# Reading the interface of a minibinder against an acyl-CoA thioesterase

The target is an acyl-CoA thioesterase from Rhizobiaceae. Its site combines an exposed beta strand with a neighbouring helix near the N-terminus, and the binder is an 82-residue minibinder.

Target sequence: MHSFAYISYAEEALADFWAAHAPDMPLPAFGVSRVGCQLHRALQVGETVTTAVRVSKIGGKTAGFSILMERGTELVAEAEIVWAACNPDTGEPIPLPEDLRDWLYKYLE

Starting binder sequence: QRLADGPVHLYATDADGNTHEFRFDARHVAAYLDLLRRYRIPRITSAEIYPDGAVPPDLPAVSEEESLRRLEELYGGPIRLQ

Modelled complex:
Amino acid sequence: MHSFAYISYAEEALADFWAAHAPDMPLPAFGVSRVGCQLHRALQVGETVTTAVRVSKIGGKTAGFSILMERGTELVAEAEIVWAACNPDTGEPIPLPEDLRDWLYKYLE
Amino acid sequence: QRLADGPVHLYATDADGNTHEFRFDARHVAAYLDLLRRYRIPRITSAEIYPDGAVPPDLPAVSEEESLRRLEELYGGPIRLQ
Repeated sequence: MHSFAYISYAEEALADFWAAHAPDMPLPAFGVSRVGCQLHRALQVGETVTTAVRVSKIGGKTAGFSILMERGTELVAEAEIVWAACNPDTGEPIPLPEDLRDWLYKYLE
Repeated sequence: QRLADGPVHLYATDADGNTHEFRFDARHVAAYLDLLRRYRIPRITSAEIYPDGAVPPDLPAVSEEESLRRLEELYGGPIRLQ
């Protein structure tokens, strides 16, 4: 496993988290404004990781998600993905809707 | 809600604490980072990636042309994308 596949794993994990948990309410469009990754060790060919997703921060217009990538009990990598809420027609940044902010707090660690 | 296709700025930090700055198309970021690691480039321990327009103002900017040149220098030869 090449160490930089972790970014793709993190994006898939967040997409899966969102597909499974996103609330049934009007949602803004989101764009990714930052991806960070801390690499603790490379995976060997054929190794897989499990992922755990949580909300890491909530701003006025942004939500940050932490993705832990583990193999067994070993932390292999950590990622953070920051979404910025935006107007889907213009792309302009907008505040997170209040109901969505409340929902995100349920997953905040 | 993936990184959009198009240019992104990559700031990779190696095990010695040196930062390497690149600008790539987002679709190719994983391939470029793998090349940095595989061909005796310093071990990368962390990376930060920003789309155009989201880069903090205190971080250096690098053109895509210069980024490819830097990769080719580190790799020791021309790099071709699929």

Every structure here is predicted, and every binding outcome is inferred from those predictions rather than measured.

At the start, the binder's third strand pairs with the target: binder T45, A47 and I49 form backbone hydrogen bonds with target L39, C37 and V35, respectively. Binder E48 and Y50 engage target R34. The binder's first helix rests against target H2, S3 and F4, while its N-terminal loop reaches target E11, F30, V32, V35 and W83.

Each step makes one mutation in the baseline, meaning the best design so far, and is judged against it.

## Step 1: A47I

A47I, in the binder's third strand, improves predicted binding. Isoleucine keeps alanine's backbone hydrogen bond to target C37, while binder I44 loses its contact with target F4. These contacts do not explain the gain, although a larger hydrophobic side chain may fill the space better, and beta-branched residues generally suit strands. I47 joins the baseline.

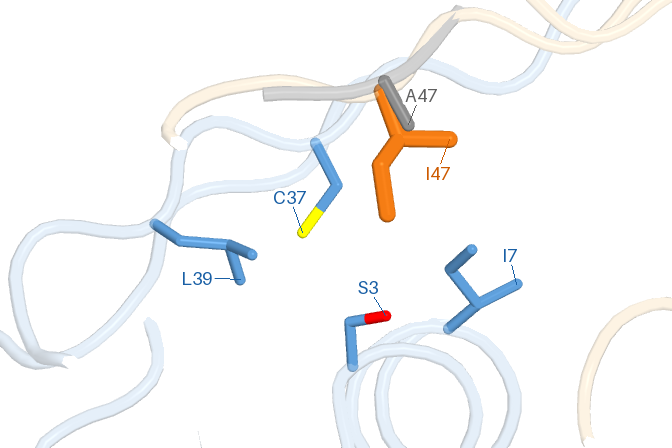
A47I beside target S3, I7, C37 and L39, with the old side chain in gray, the new one in orange and target residues in blue. Each close-up shows one of several predicted models, with close polar atoms joined by dashes; some don't hold up in repeat predictions, and the text doesn't count them.

## Step 2: A30G

With A30G, in the binder's first helix, predicted binding is essentially unchanged. Alanine grazes target H2 and F4, glycine grazes only F4, and binder D34 loses touch with H2. These contacts seem to contribute little, and the baseline keeps A30.

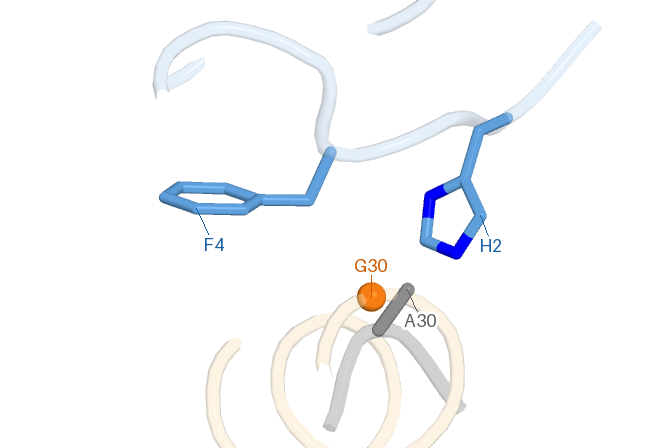
A30G near target H2 and F4.

## Step 3: Y50Q

Y50Q, in the third strand, greatly reduces predicted binding. Tyrosine lies against target R34, whereas the glutamine variant cannot be placed reliably on the target. An aromatic ring offers arginine a broad face to rest on, and losing it may explain the drop. Y50 stays.

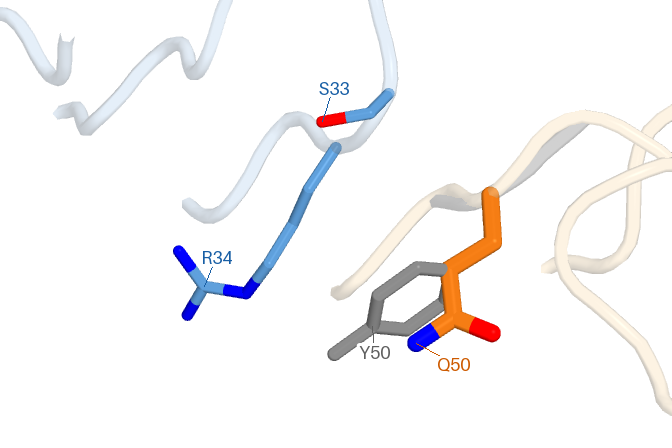
Y50Q with target S33 and R34.

## Step 4: I49Y

Predicted binding is reduced by I49Y, in the same strand. Tyrosine preserves the backbone hydrogen bond to target V35 and adds packing against target I7 and V35, while binder Y50 gains a hydrogen bond to target R34. However, binder Q1 leaves target F30, and binder R2 loses its packing and salt bridge with target E11. The bulkier ring may gain local contact at the expense of the binder's N-terminal loop. The baseline retains I49.

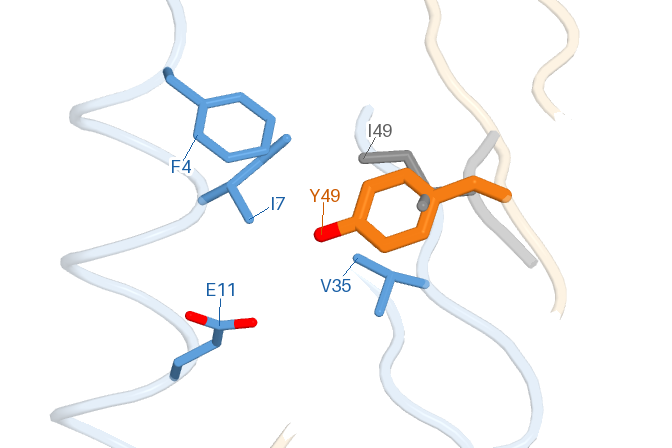
I49Y among target F4, I7, E11 and V35.

## Step 5: I47V

I47V leaves predicted binding about the same. The backbone bond to target C37 persists, though binder D34 no longer rests on target H2. Valine is smaller but still hydrophobic and beta-branched, which appears sufficient here. I47 remains in the baseline.

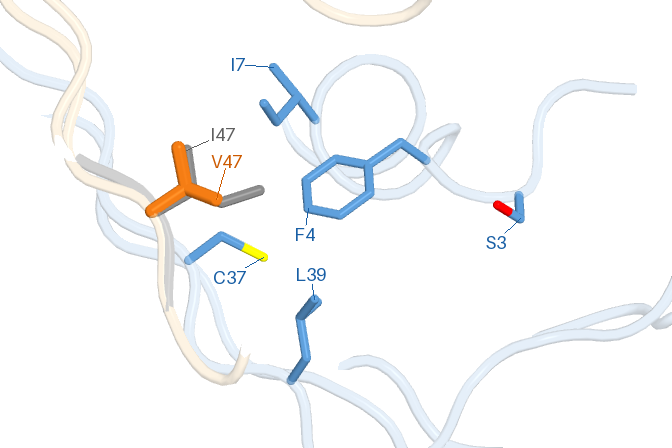
I47V beside target S3, F4, I7, C37 and L39.

## Step 6: A30F

The helix mutation A30F makes no appreciable difference to predicted binding. Where alanine only brushes target H2 and F4, phenylalanine settles against target F4 and I7. Since neither glycine nor phenylalanine shifts the outcome, this position looks tolerant of size. The mutation is not carried forward.

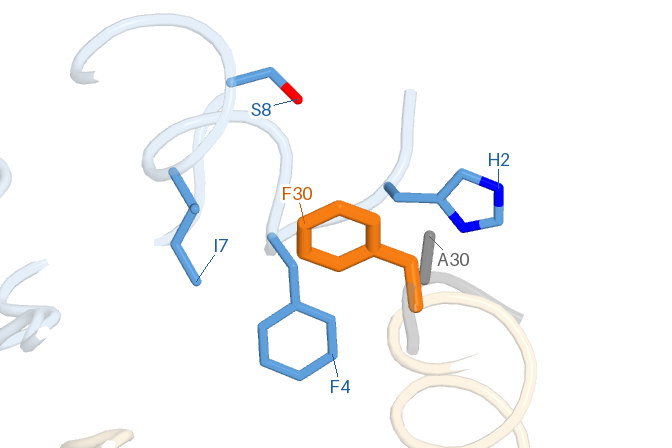
A30F near target H2, F4, I7 and S8.

## Step 7: I47R

Predicted binding is sharply reduced with I47R. Isoleucine pairs with the backbone of target C37, but the arginine variant has no dependable bound arrangement to inspect. A plausible cause is the cost of putting a long, charged side chain near hydrophobic target I7 and L39. I47 is kept.

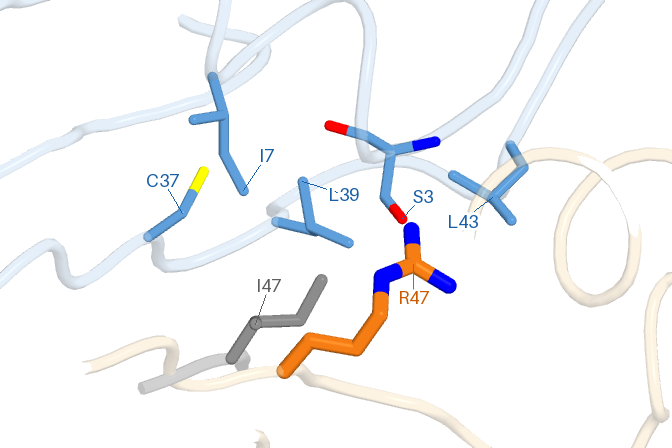
I47R laid onto the earlier design's pose, with target S3, I7, C37, L39 and L43.

## Step 8: S46Q

After S46Q, in the third strand, predicted binding holds roughly steady. Serine sits against target Q38, while glutamine only skims target C37 and Q38. Binder T45 gains a backbone hydrogen bond to Q38, so small gains and losses may cancel. The baseline keeps S46.

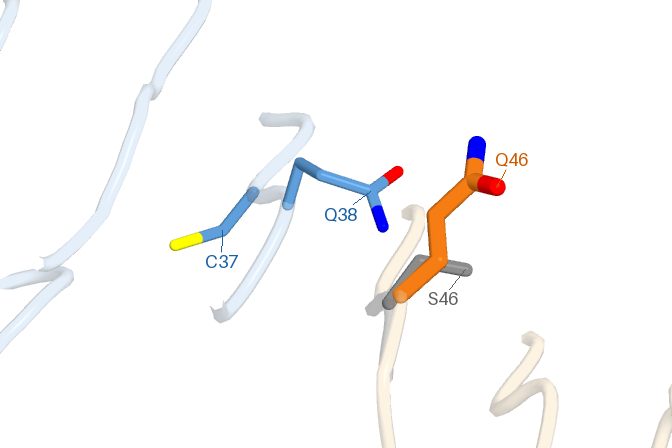
S46Q alongside target C37 and Q38.

## Step 9: I47Y

I47Y leaves predicted binding effectively unchanged. Tyrosine retains the backbone bond to target C37, nestles against target I7, C37 and L39, and hydrogen-bonds to the backbone of target S3. Binder E48 and Y50 also add contacts with target R34. There is evidently room for a ring, so bulk alone is unlikely to explain the arginine result. A richer set of contacts need not mean a better design, and I47 stays.

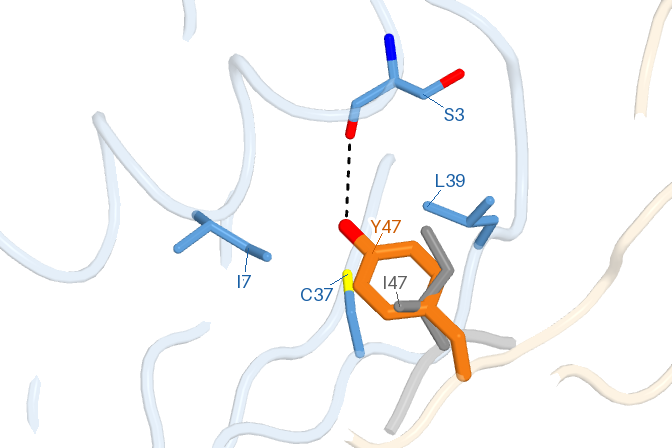
I47Y with target S3, I7, C37 and L39.

## Step 10: I49P

I49P brings a large reduction in predicted binding. Isoleucine pairs with the backbone of target V35, whereas the proline variant's placement is uncertain. Proline has no amide hydrogen to donate and restricts backbone shape, so it probably disrupts the strand pairing. The baseline is unaltered.

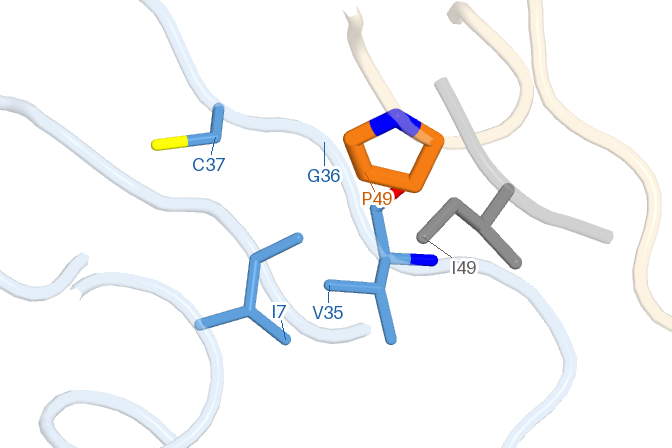
I49P superimposed on the earlier design's pose, with target I7, V35, G36 and C37.

## Step 11: Y50D

With Y50D, predicted binding is strongly reduced. Tyrosine rests on target R34, but no trustworthy complex emerges with aspartate. Although a negative charge might seem a good partner for arginine, this result and Y50Q together suggest that the large aromatic surface is what matters. Y50 is retained.

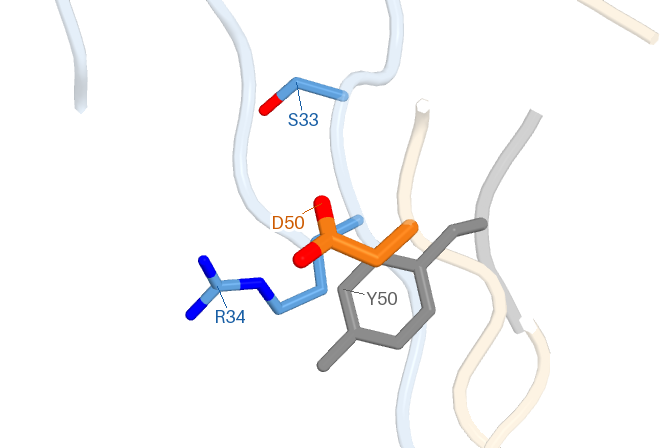
Y50D next to target S33 and R34.

## Step 12: R43Q

R43Q, in the loop before the third strand, has little effect on predicted binding. Arginine has no consistent target partner in this baseline. Glutamine meets target A42, while binder L3 loses its backbone hydrogen bond to target E11. The exchange appears neutral, and R43 stays.

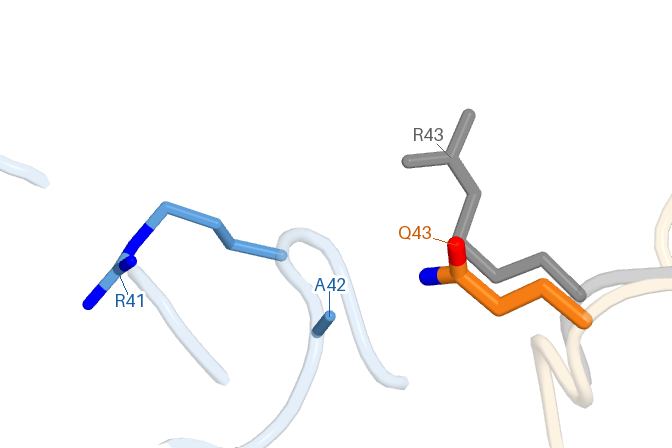
R43Q near target R41 and A42.

## Step 13: I47S

I47S reduces predicted binding. Both residues make the backbone bond to target C37, so the difference presumably lies in the side chain. Small, polar serine offers little to hydrophobic neighbours, which fits isoleucine, valine and tyrosine faring best here. The baseline keeps I47.

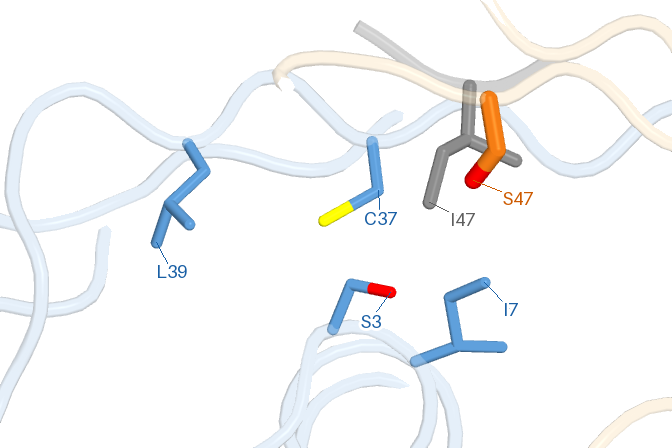
I47S beside target S3, I7, C37 and L39.

## Step 14: R37D

R37D, in the first helix, greatly improves predicted binding. In the current baseline, arginine makes only glancing contact with target L43. Aspartate sits against target S3 and hydrogen-bonds to both its backbone and its side chain. Binder I47 also gains packing against target I7 and L39, while binder L3, D34 and S46 lose contacts with target E11, H2 and Q38, respectively.

Target S3 lies at the start of a helix, where exposed backbone amides and a partial positive charge generally welcome a carboxylate. That match probably outweighs the losses. D37 enters the baseline.

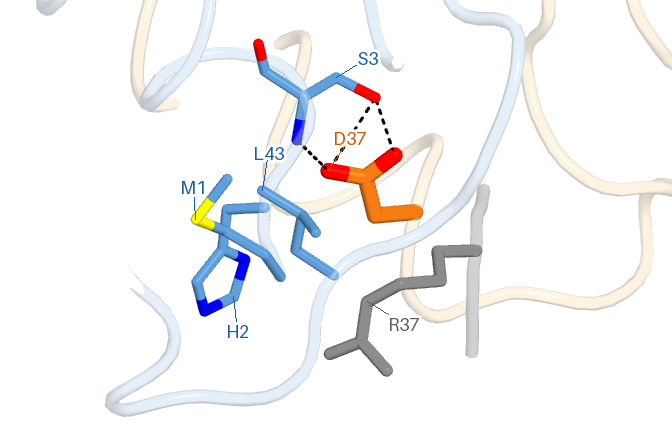
R37D with target M1, H2, S3 and L43.

## Step 15: Y39S

Predicted binding is improved by Y39S, in the loop after the binder's first helix. Neither tyrosine nor serine touches the target consistently, so the contacts leave this gain unexplained. An effect on the loop's own shape is possible. S39 is carried forward.

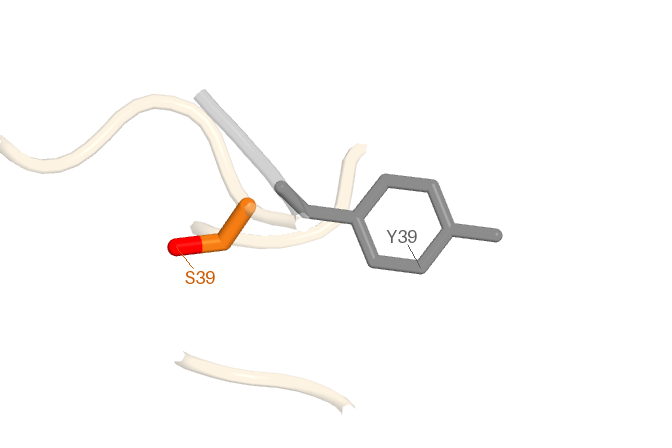
Y39S, with no target residue close enough to be drawn.

## Step 16: D37H

D37H reduces predicted binding by a wide margin. Histidine still rests against target S3 but lacks aspartate's hydrogen bonds. Binder I47 loses its packing against target L39, and binder S46 trades a hydrogen bond to target Q38 for simple packing. With arginine also faring poorly, the short, negatively charged acceptor seems to be the important feature. D37 stays.

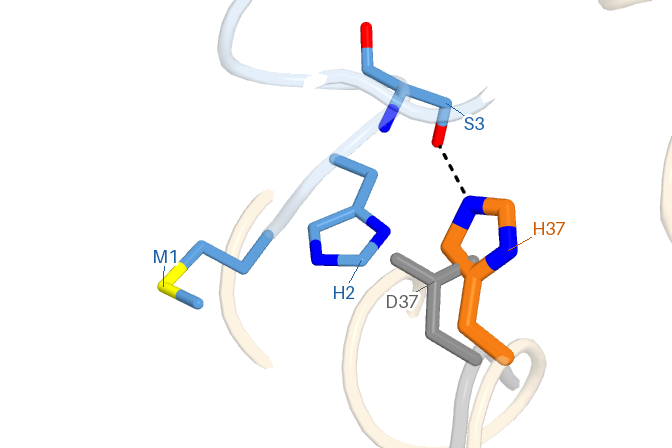
D37H beside target M1, H2 and S3.

## The resulting design

The best design overall is the one from step 15. It carries A47I, R37D and Y39S, and its predicted binding is greatly improved over the start.

Final binder sequence: QRLADGPVHLYATDADGNTHEFRFDARHVAAYLDLLDRSRIPRITSIEIYPDGAVPPDLPAVSEEESLRRLEELYGGPIRLQ

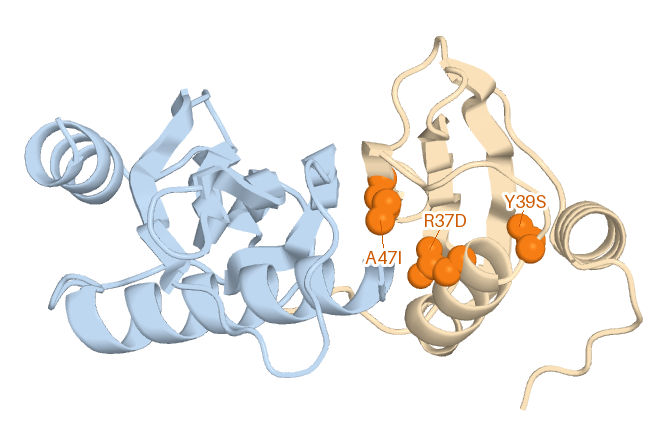
The whole final complex, with the target in pale blue, the binder in pale orange and side chains that differ from the start as orange spheres.

## What this target wants from a binder

The predictions favor a regular strand whose backbone pairs with target L39, C37 and V35 through binder positions 45, 47 and 49. Position 47 does best with a largely hydrophobic side chain bigger than alanine, facing target I7 and L39, and position 49 prefers isoleucine among the residues tried. Target R34 is served by aromatic Y50, alongside a salt bridge from binder E48, which is not itself varied.

In the binder's helix, the predictions favor aspartate at 37, hydrogen-bonded to target S3, and in the following loop they prefer serine to tyrosine at 39. Binder V29, A30 and L33 cover target F4, and binder Q1, R2 and L3 extend the modelled interface. Binder positions 30, 43 and 46 tolerate the substitutions tried.

For predicted binding, the binder choices to avoid are arginine or histidine at 37, serine or arginine at 47, proline or tyrosine at 49, and glutamine or aspartate in place of the ring at 50.